A binder for bacterial small ribosomal subunit protein uS8 has a mixed surface to deal with. At the site considered here, strands and loops present hydrophobic and aromatic side chains alongside acidic and polar groups. Covering nonpolar surface is generally favorable, while a polar group that loses its water needs a new partner, and a binder has to satisfy both demands with a single shape.

The target sequence is: MENSIIDLVIRIKNGYMAKKEIIESPHSKYKEAILKKLMNLKFIESYSVKGKIKKNIIINLSYEEGNPAITDVKIFSKPGMRLYISYKNLKPVLSGFGYSVLSTSKGIMTDREAKKAKLGGELLFSFW

The starting design, a helical minibinder of 80 residues, is: MERVKKAIKKALWVIGEVGNPAREELLDKFAEAIRLVQQGRFKEAIRVVEEMMRIFAKVTDSKEPKDVMEELLREVKKAQ

The predicted pose of the binder on its target:
């Protein structure tokens, strides 16, 4: 499950690097939680689920004046090297221009949400 | 405000096209420059951006990073 999230993040980065308008990823509810956060923060345009037996998520990437909404990502948690962080140790990404994504006991949260909720968790990735 | 945000996005784009280890050095310095601007410490932010331009000059012959950094400097100076 955590590996599929890393795969999703890499596909998004590669899609933006190749200036694609649409990318795909195999479906999971965990991926939907990530994509909902990105969409609400306007780092992707939208997503939808298609298929019956082998479901895929169709992701519409967002560009502003030809520039990708996500310029880069940094992955922290990997199989065999998970990074757990207290909410007290969360630092703003690029002085607030970016976000971190955590997996917490209450679900997927941004660094700002986790700090407000005083919840630590597994630091998955940052993006800007 | 929107012009500063636009200049920041352009800077992030050109930093992202540079290879490591220079890319990580540039990202660290850019975060410092943003923080200094937020604190009203404009002279210090200008020095950090000028250092970023020197790093770009060492790792690329492209004109685009220089043009982008000069635009950012103009927007920072307007905020003084």
């Amino acid at each position: 499950m955590e590996n599929s999230i890393i795969d999703l993040v890499i596909r998004i980065k590669n899609g933006y690097m190749a200036k694609k308008e649409i990318i795909e990823s195999p479906h999971s509810k965990y991926k939907e939680a990530i994509l909902k956060k990105l969409m609400n923060l306007k780092f992707i345009e939208s997503y939808s689920v298609k298929g019956k037996i082998k479901k895929n998520i169709i992701i519409n990437l967002s560009y502003e004046e030809g520039n990708p909404a996500i310029t880069d990502v940094k992955i922290f948690s990997k199989p065999g090297m998970r990074l757990y962080i207290s909410y007290k140790n969360l630092k703003p990404v690029l002085s607030g221009f970016g976000y971190s994504v955590l997996s917490t006991s209450k679900g997927i949260m941004t660094d700002r949400e986790a700090k407000k909720a005083k919840l630590g968790g597994e630091l998955l990735f940052s993006f800007w | 405000m929107e012009r500063v945000k636009k200049a920041i996005k352009k800077a992030l784009w050109v930093i992202g096209e540079v290879g490591n280890p220079a890319r990580e050095e540039l990202l660290d310095k850019f975060a410092e420059a943003i923080r200094l601007v937020q604190q009203g410490r404009f002279k210090e932010a200008i020095r950090v951006v000028e250092e970023m331009m020197r790093i770009f000059a060492k790792v690329t012959d492209s004109k685009e990073p220089k043009d982008v950094m000069e635009e950012l400097l103009r927007e920072v100076k307007k905020a003084q």

The starting design meets the target through its first two helices. On helix 1, Ile8 rests against the target's Phe97, Leu12 against its Leu94 and Trp128, and Trp13 against its Pro68 and Thr71. The binder's Lys6 forms a salt bridge with the target's Glu65, and the binder's Lys9 donates a hydrogen bond to the target backbone at Ala69. On helix 2, Leu27 lies against the target's Trp128, Ala31 against its Leu94, and Ile34 against its Ser95 and Phe97. The binder's Ala31 and Gln38 also make hydrogen bonds with that serine.

All structures and outcomes here come from comparing computed models of the interface, and none is measured. Each mutant is made from, and judged against, the working design, meaning the best sequence up to that point.

## Mutant 1: position 38

What happens when the binder's glutamine 38, on helix 2, changes to glutamate? The ranking stays about the same, and the starting design remains the working design.

Gln38 makes a hydrogen bond to the backbone of the target's Ser95, and Glu38, similar in shape but negatively charged, also bonds to that serine. Elsewhere, the binder's Ala31 loses its contacts with the target's Leu94 and Ser95, and the binder's Arg23 comes near the target's Lys13, a like charge. These shifts look unfavorable, so the contacts do not fully explain the level result.

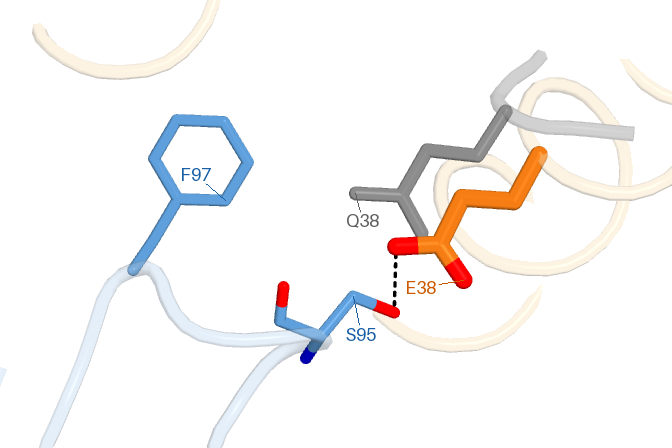
The substitution of glutamine 38 to glutamate is shown with the old side chain in gray, the new one in orange, and the target's Ser95 and Phe97 in blue. Dashes in these pictures mark polar contacts in a single prediction; the text goes by what most predictions agree on, which may be fewer bonds.

## Mutant 2: position 6

How does the binder fare with lysine 6 to arginine, on helix 1? Predicted binding is essentially unchanged, and lysine stays.

Lys6 forms a salt bridge with the target's Glu65, whereas Arg6, though still positive, only grazes that residue. The bridge seems to contribute little, as is common for charge pairs that compete with water.

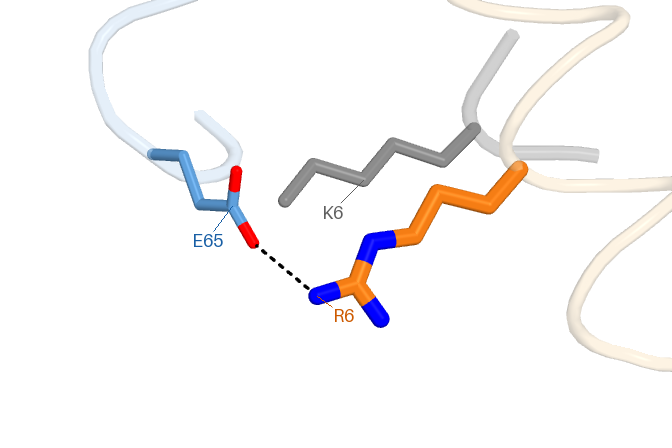
Lysine 6 to arginine is shown beside the target's Glu65.

## Mutant 3: positions 23 and 35

What follows from two substitutions on helix 2, arginine 23 to aspartate and arginine 35 to glutamate? This mutant ranks lower and is set aside.

Beforehand, the binder's Arg23 has only marginal contact with the target's Asp72, as does the binder's Arg35 with the target's Ser95. Afterward, the binder cannot be placed on the target with confidence. Reversing both charges may make it less compatible with a site that carries acidic residues, but neither substitution can be blamed individually.

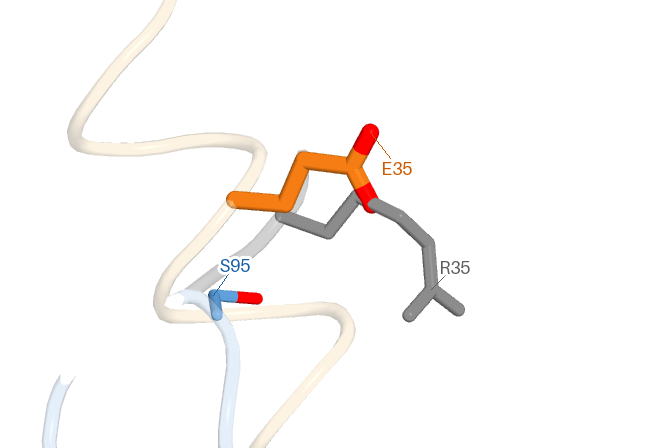
Arginine 35 to glutamate is shown near the target's Ser95.

## Mutant 4: position 34

Where does isoleucine 34 to alanine, on helix 2, leave the binder? It ranks higher, and Ala34 enters the working design.

Ile34 lies against the target's Ser95 and Phe97, while the much smaller alanine keeps only the Phe97 contact. One helical turn away, the binder's Phe30 now settles onto the target's Leu94 and Phe97, although the binder's Leu12 loses touch with that leucine. A plausible reading is that the branched isoleucine holds helix 2 off the target loop, and that trimming it lets the neighboring ring engage.

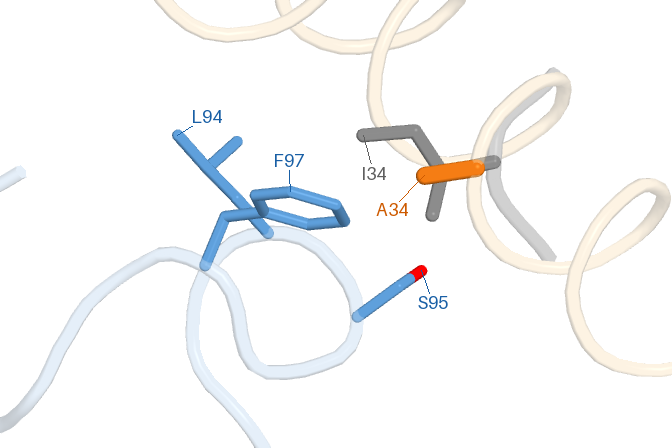
Isoleucine 34 to alanine is shown with the target's Leu94, Ser95 and Phe97.

## Mutant 5: position 8

What does the calculation make of isoleucine 8 to phenylalanine, on helix 1? The substitution is predicted to boost binding greatly, and Phe8 is carried forward with Ala34.

Both side chains rest on the target's Phe97, so the partner is the same and the chemistry differs. An aromatic ring offers a broad surface that can meet another ring by its face or its edge, which probably suits this spot better than a branched aliphatic group does. The binder's Lys6 also gains a salt bridge with the target's Glu64.

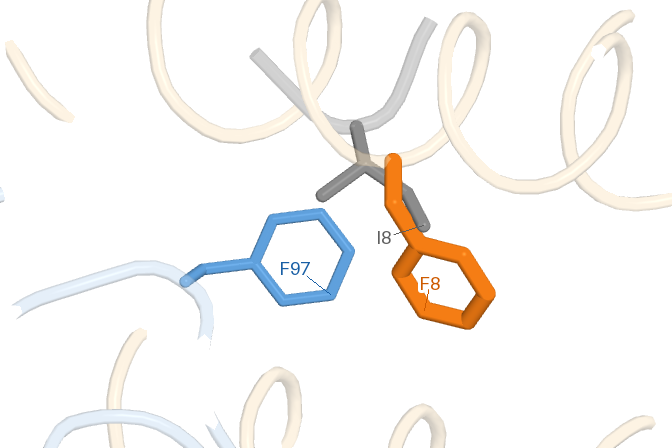
Isoleucine 8 to phenylalanine is shown against the target's Phe97.

## Mutant 6: position 6

How does the working design respond to lysine 6 to glutamine, on helix 1? The mutant ranks about level with it and is not adopted.

The neutral glutamine gives up the salt bridge with the target's Glu64 and keeps only a glancing contact. Since this costs nothing evident, the large gain in mutant 5 more likely comes from the ring than from the accompanying charge pair.

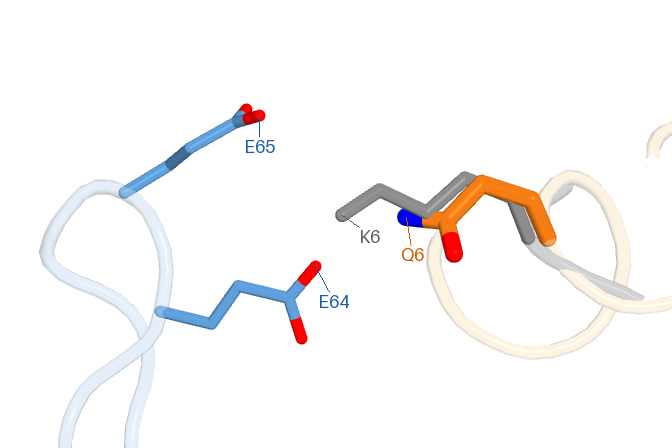
Lysine 6 to glutamine is shown with the target's Glu64 and Glu65.

## Mutant 7: position 31

What is the effect of alanine 31 to phenylalanine, on helix 2? The calculation strongly disfavors it, so alanine stays.

The binder's Ala31 sits against the target's Leu94, close enough for its own backbone to make a hydrogen bond with the target's Ser95. With phenylalanine there, no reliable arrangement of the complex emerges. So close an approach probably leaves room for a methyl group and too little for a ring.

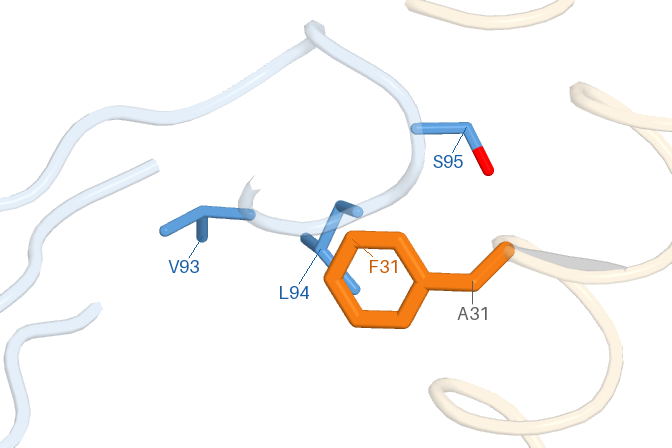
Alanine 31 to phenylalanine is shown with the mutant laid onto the earlier design's pose, next to the target's Val93, Leu94 and Ser95.

## Mutant 8: position 12

How does leucine 12 to valine, on helix 1, compare? It is predicted to diminish binding, and the working design keeps leucine.

In the current working design, Leu12 reaches both Leu94 and Trp128 of the target. Val12 touches the target's Thr71 instead. Valine is hydrophobic too, but it is shorter and branches next to the backbone, so it probably lacks the reach for those larger nonpolar partners.

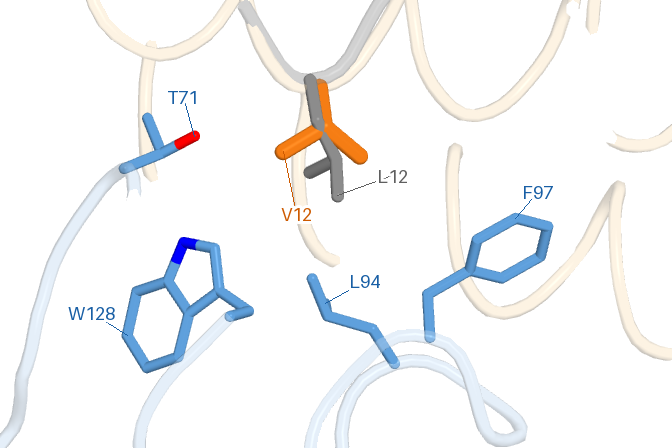
Leucine 12 to valine is shown among the target's Thr71, Leu94, Phe97 and Trp128.

## Mutant 9: positions 6 and 64

What if lysine 6 to glutamine, on helix 1, is combined with glutamate 64 to arginine, on the binder's helix 4? The calculation favors the pair, and both join Phe8 and Ala34 in the working design.

As before, Gln6 trades a salt bridge with the target's Glu64 for a faint contact. The binder's own Glu64, which shares that number by coincidence, has no consistent partner on the target, but Arg64 makes a hydrogen bond to the target's Asn67. Meanwhile, the binder's Trp13 loses a hydrogen bond to the target backbone at Pro68.

Because the glutamine alone makes no clear difference in mutant 6, the arginine is the likely source of the gain. Besides supplying a long hydrogen bond donor, it replaces a negative charge with a positive one, which may suit the acidic target loop.

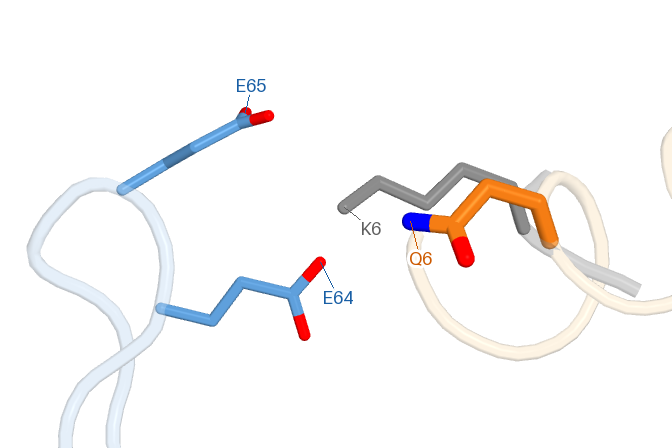
Lysine 6 to glutamine, one of the paired substitutions, is shown with the target's Glu64 and Glu65.

## Mutant 10: position 6

In this setting, what comes of glutamine 6 to arginine, on helix 1? The ranking hardly moves, and Gln6 is retained.

Where glutamine only brushes the target's Glu64, arginine forms salt bridges with both that residue and the target's Glu65. Lysine, arginine and glutamine have performed alike in every direct comparison at this position. Perhaps the attraction gained roughly cancels the cost of stripping water from the charges and restraining a flexible side chain.

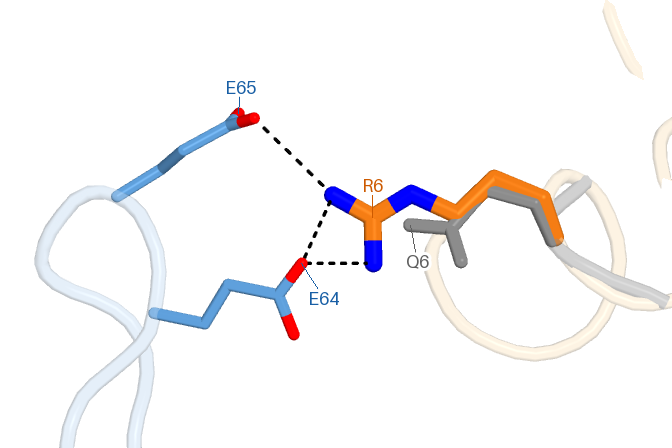
Glutamine 6 to arginine is shown beside the target's Glu64 and Glu65.

## Mutant 11: position 13

How does tryptophan 13 to glutamine, on helix 1, turn out? The mutant ranks lower, so tryptophan remains.

Trp13 by now lies across the target's Glu64 and Asn67. Gln13 still touches the asparagine and adds a hydrogen bond to it, but no longer covers the glutamate. The binder's Arg64 loses its own bond to that asparagine, while the binder's Lys5 gains contact with the target's Phe97. In effect, one hydrogen bond replaces another, and the loss of the broad indole surface probably decides the matter.

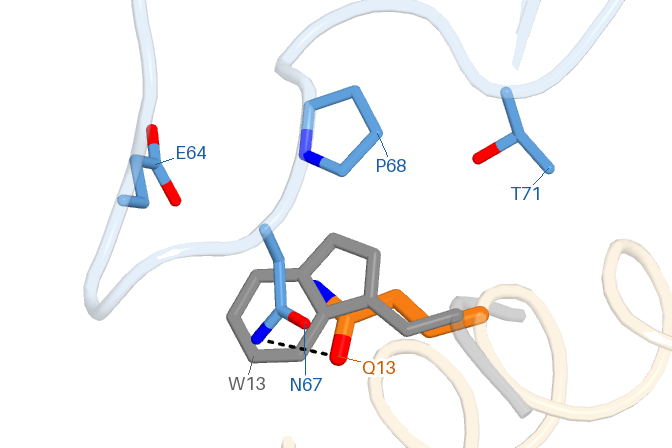
Tryptophan 13 to glutamine is shown with the target's Glu64, Asn67, Pro68 and Thr71.

## Mutant 12: position 30

What does phenylalanine 30 to histidine do on helix 2? Predicted binding diminishes sharply, and the substitution is dropped.

Phe30 spans the target's Leu94 and Phe97, whereas His30 holds only the latter. Histidine is aromatic, but its smaller ring carries polar nitrogens, which are likely to be poorly served among hydrocarbon side chains. New contacts elsewhere do not compensate, although the binder's Gln6 gains a hydrogen bond to the target's Glu64 and the binder's Leu12 reaches the target's Phe97.

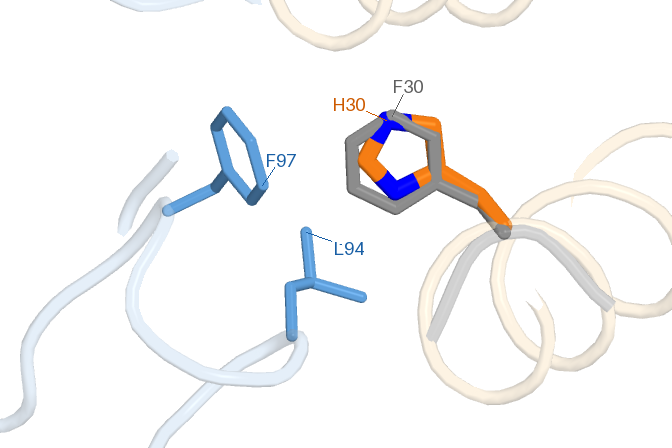
Phenylalanine 30 to histidine is shown against the target's Leu94 and Phe97.

## Mutant 13: position 5

Where does lysine 5 to arginine, on helix 1, place the binder? The calculation has no clear preference, and the working design stands.

Lys5 scarcely meets the target's Phe97, while Arg5 lies against it. The flat end of an arginine can pair well with an aromatic ring, but here the added contact brings no evident benefit, for reasons the contacts do not reveal.

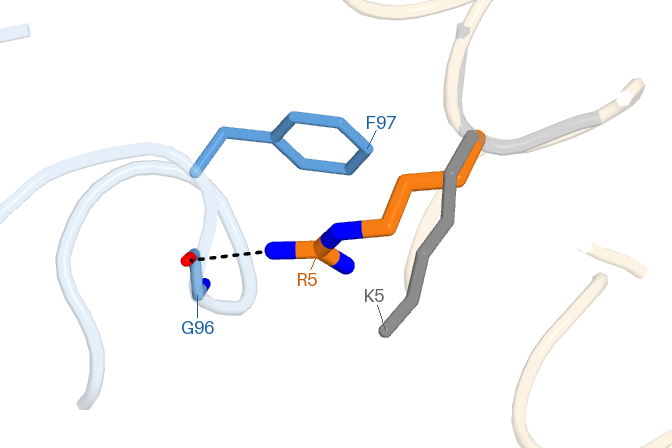
Lysine 5 to arginine is shown near the target's Gly96 and Phe97.

## Mutant 14: positions 12 and 27

What results from leucine 12 to phenylalanine, on helix 1, together with leucine 27 to proline, on helix 2? This mutant ranks far lower, and both leucines are kept.

Each leucine nestles against the target's Leu94 and Trp128, and with both replaced the modelled complex is too uncertain to interpret. Proline lacks the backbone hydrogen that a helix needs and may distort helix 2, while phenylalanine may crowd the space that Leu12 fills. Either or both could be responsible.

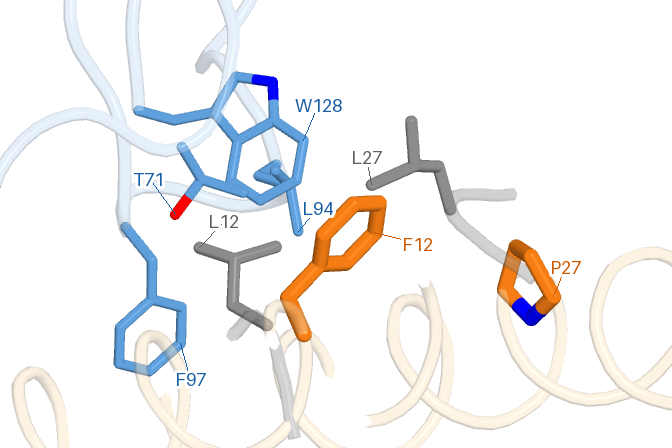
Leucine 12 to phenylalanine and leucine 27 to proline are shown with the target's Thr71, Leu94, Phe97 and Trp128.

## Mutant 15: positions 8 and 64

How do phenylalanine 8 to tryptophan, on helix 1, and arginine 64 to threonine, on helix 4, fare together? They are heavily disfavored by the calculation, and neither is carried forward.

Trp8 still rests on the target's Phe97, though its larger ring system may fit less well. The short Thr64 makes no lasting contact, so the hydrogen bond from the binder's Arg64 to the target's Asn67 is gone. With neither substitution tested alone, the loss cannot be divided between them.

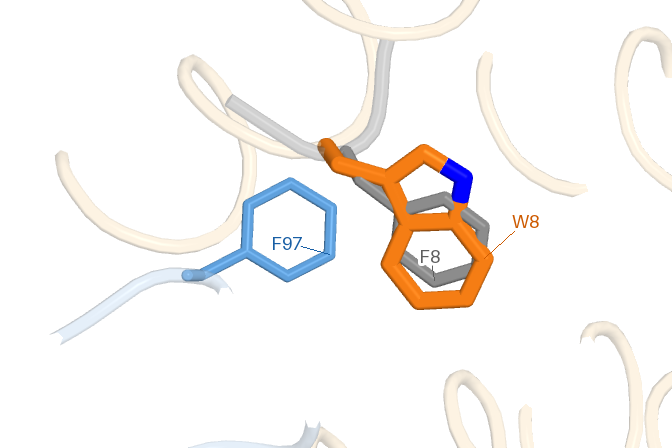
Phenylalanine 8 to tryptophan is shown beside the target's Phe97.

## Mutant 16: position 8

What about phenylalanine 8 to valine, on helix 1? It is predicted to diminish binding greatly, and Phe8 stays.

Valine still touches the target's Phe97, but the binder shifts on the target. Its Lys9 loses a salt bridge with the target's Glu64, its Trp13 leaves that same residue, and its Leu12 parts from the target's Leu94. The binder's Gln6 now lies against the target's Glu65, and the binder's Glu2 approaches the like charges of the target's Glu64 and Glu65. With isoleucine and valine both well behind phenylalanine, the ring appears to help seat the whole of helix 1.

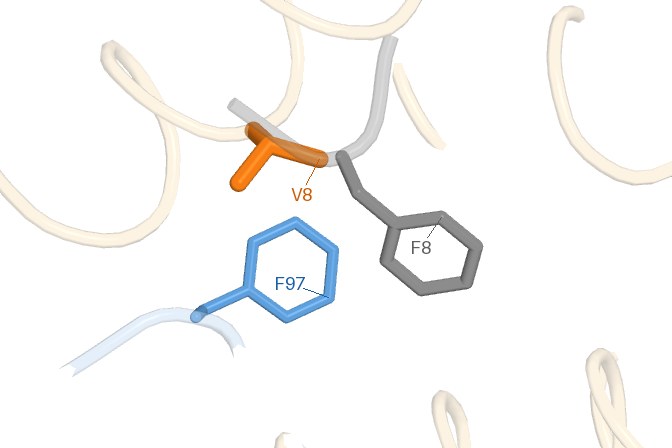
Phenylalanine 8 to valine is shown with the target's Phe97.

## Mutant 17: positions 30 and 34

What happens on helix 2 with phenylalanine 30 to leucine and alanine 34 to leucine? The pair ranks much lower than the working design and is discarded.

Phe30 covers the target's Leu94 and Phe97, but Leu30 finds no stable contact. Leu34 touches the target's Ser95 as well as the Phe97 that alanine meets, recalling the isoleucine of the starting design. Bulk at position 34 may again hold the helix away, or the missing ring may matter more, and this mutant cannot separate the two.

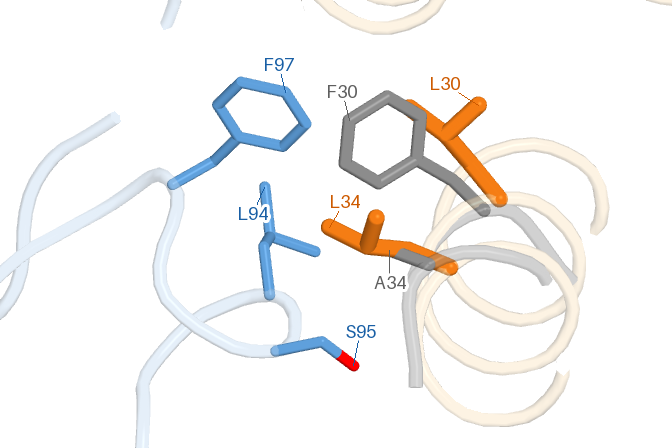
Alanine 34 to leucine and phenylalanine 30 to leucine are shown with the target's Leu94, Ser95 and Phe97.

## Mutant 18: position 59

How does the binder respond to valine 59 to leucine, on helix 3? Predicted binding holds about steady, and valine is retained.

Neither side chain makes a persistent contact with the target, so this exchange of one hydrophobic residue for another presumably leaves the interface undisturbed.

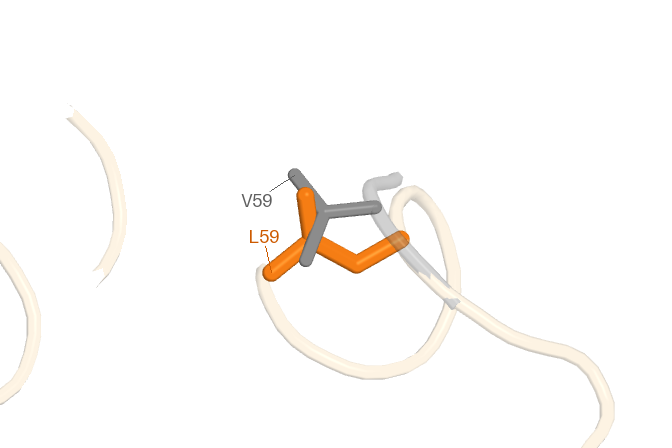
Valine 59 to leucine is shown with no target residue close enough to be drawn.

## What the predictions favor

The best design overall is mutant 9, which ranks far higher than the start and has a confidently predicted interface. It carries lysine 6 to glutamine, isoleucine 8 to phenylalanine, isoleucine 34 to alanine and glutamate 64 to arginine.

Its sequence is: MERVKQAFKKALWVIGEVGNPAREELLDKFAEAARLVQQGRFKEAIRVVEEMMRIFAKVTDSKRPKDVMEELLREVKKAQ

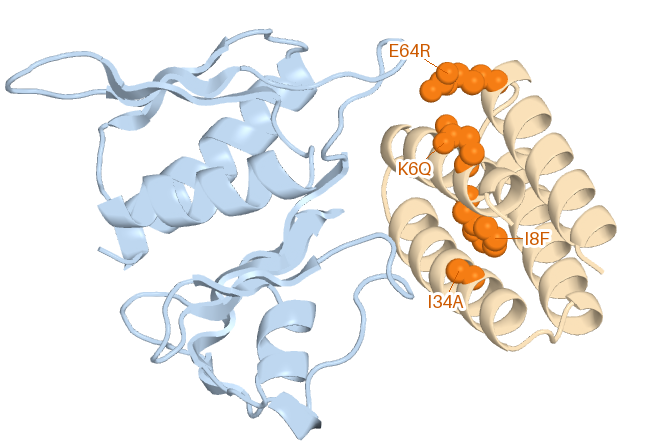
The whole final complex is shown with the target in pale blue, the binder in pale orange, and the side chains that differ from the start as orange spheres.

The predictions favor a binder that closely covers the target's Leu94, Phe97 and Trp128 with nonpolar side chains. On this scaffold, that means phenylalanine at positions 8 and 30, leucine at 12 and 27, and small alanines at 31 and 34, where helix 2 runs close to the target loop. Position 27 is changed only as part of a pair, so its preference is less certain.

Around this hydrophobic center, the calculation favors the binder's broad Trp13 over the target's Glu64 and Asn67, and the binder's long, positive Arg64 reaching that asparagine. The binder's Lys9 pairs with the target's Glu64, though its contribution is untested, and the binder's Gln38 bonds to the target backbone at Ser95. Binder positions 5, 6, 38 and 59 tolerate the alternatives tried, and extra salt bridges from position 6 bring no predicted gain.

The predictions argue against branched aliphatic residues at binder position 8, a shorter side chain at 12, smaller polar replacements at 13 or 30, and bulk at 31 or 34. On the less specific evidence of paired substitutions, they also disfavor acidic residues at both 23 and 35, phenylalanine at 12 with proline at 27, and tryptophan at 8 with threonine at 64.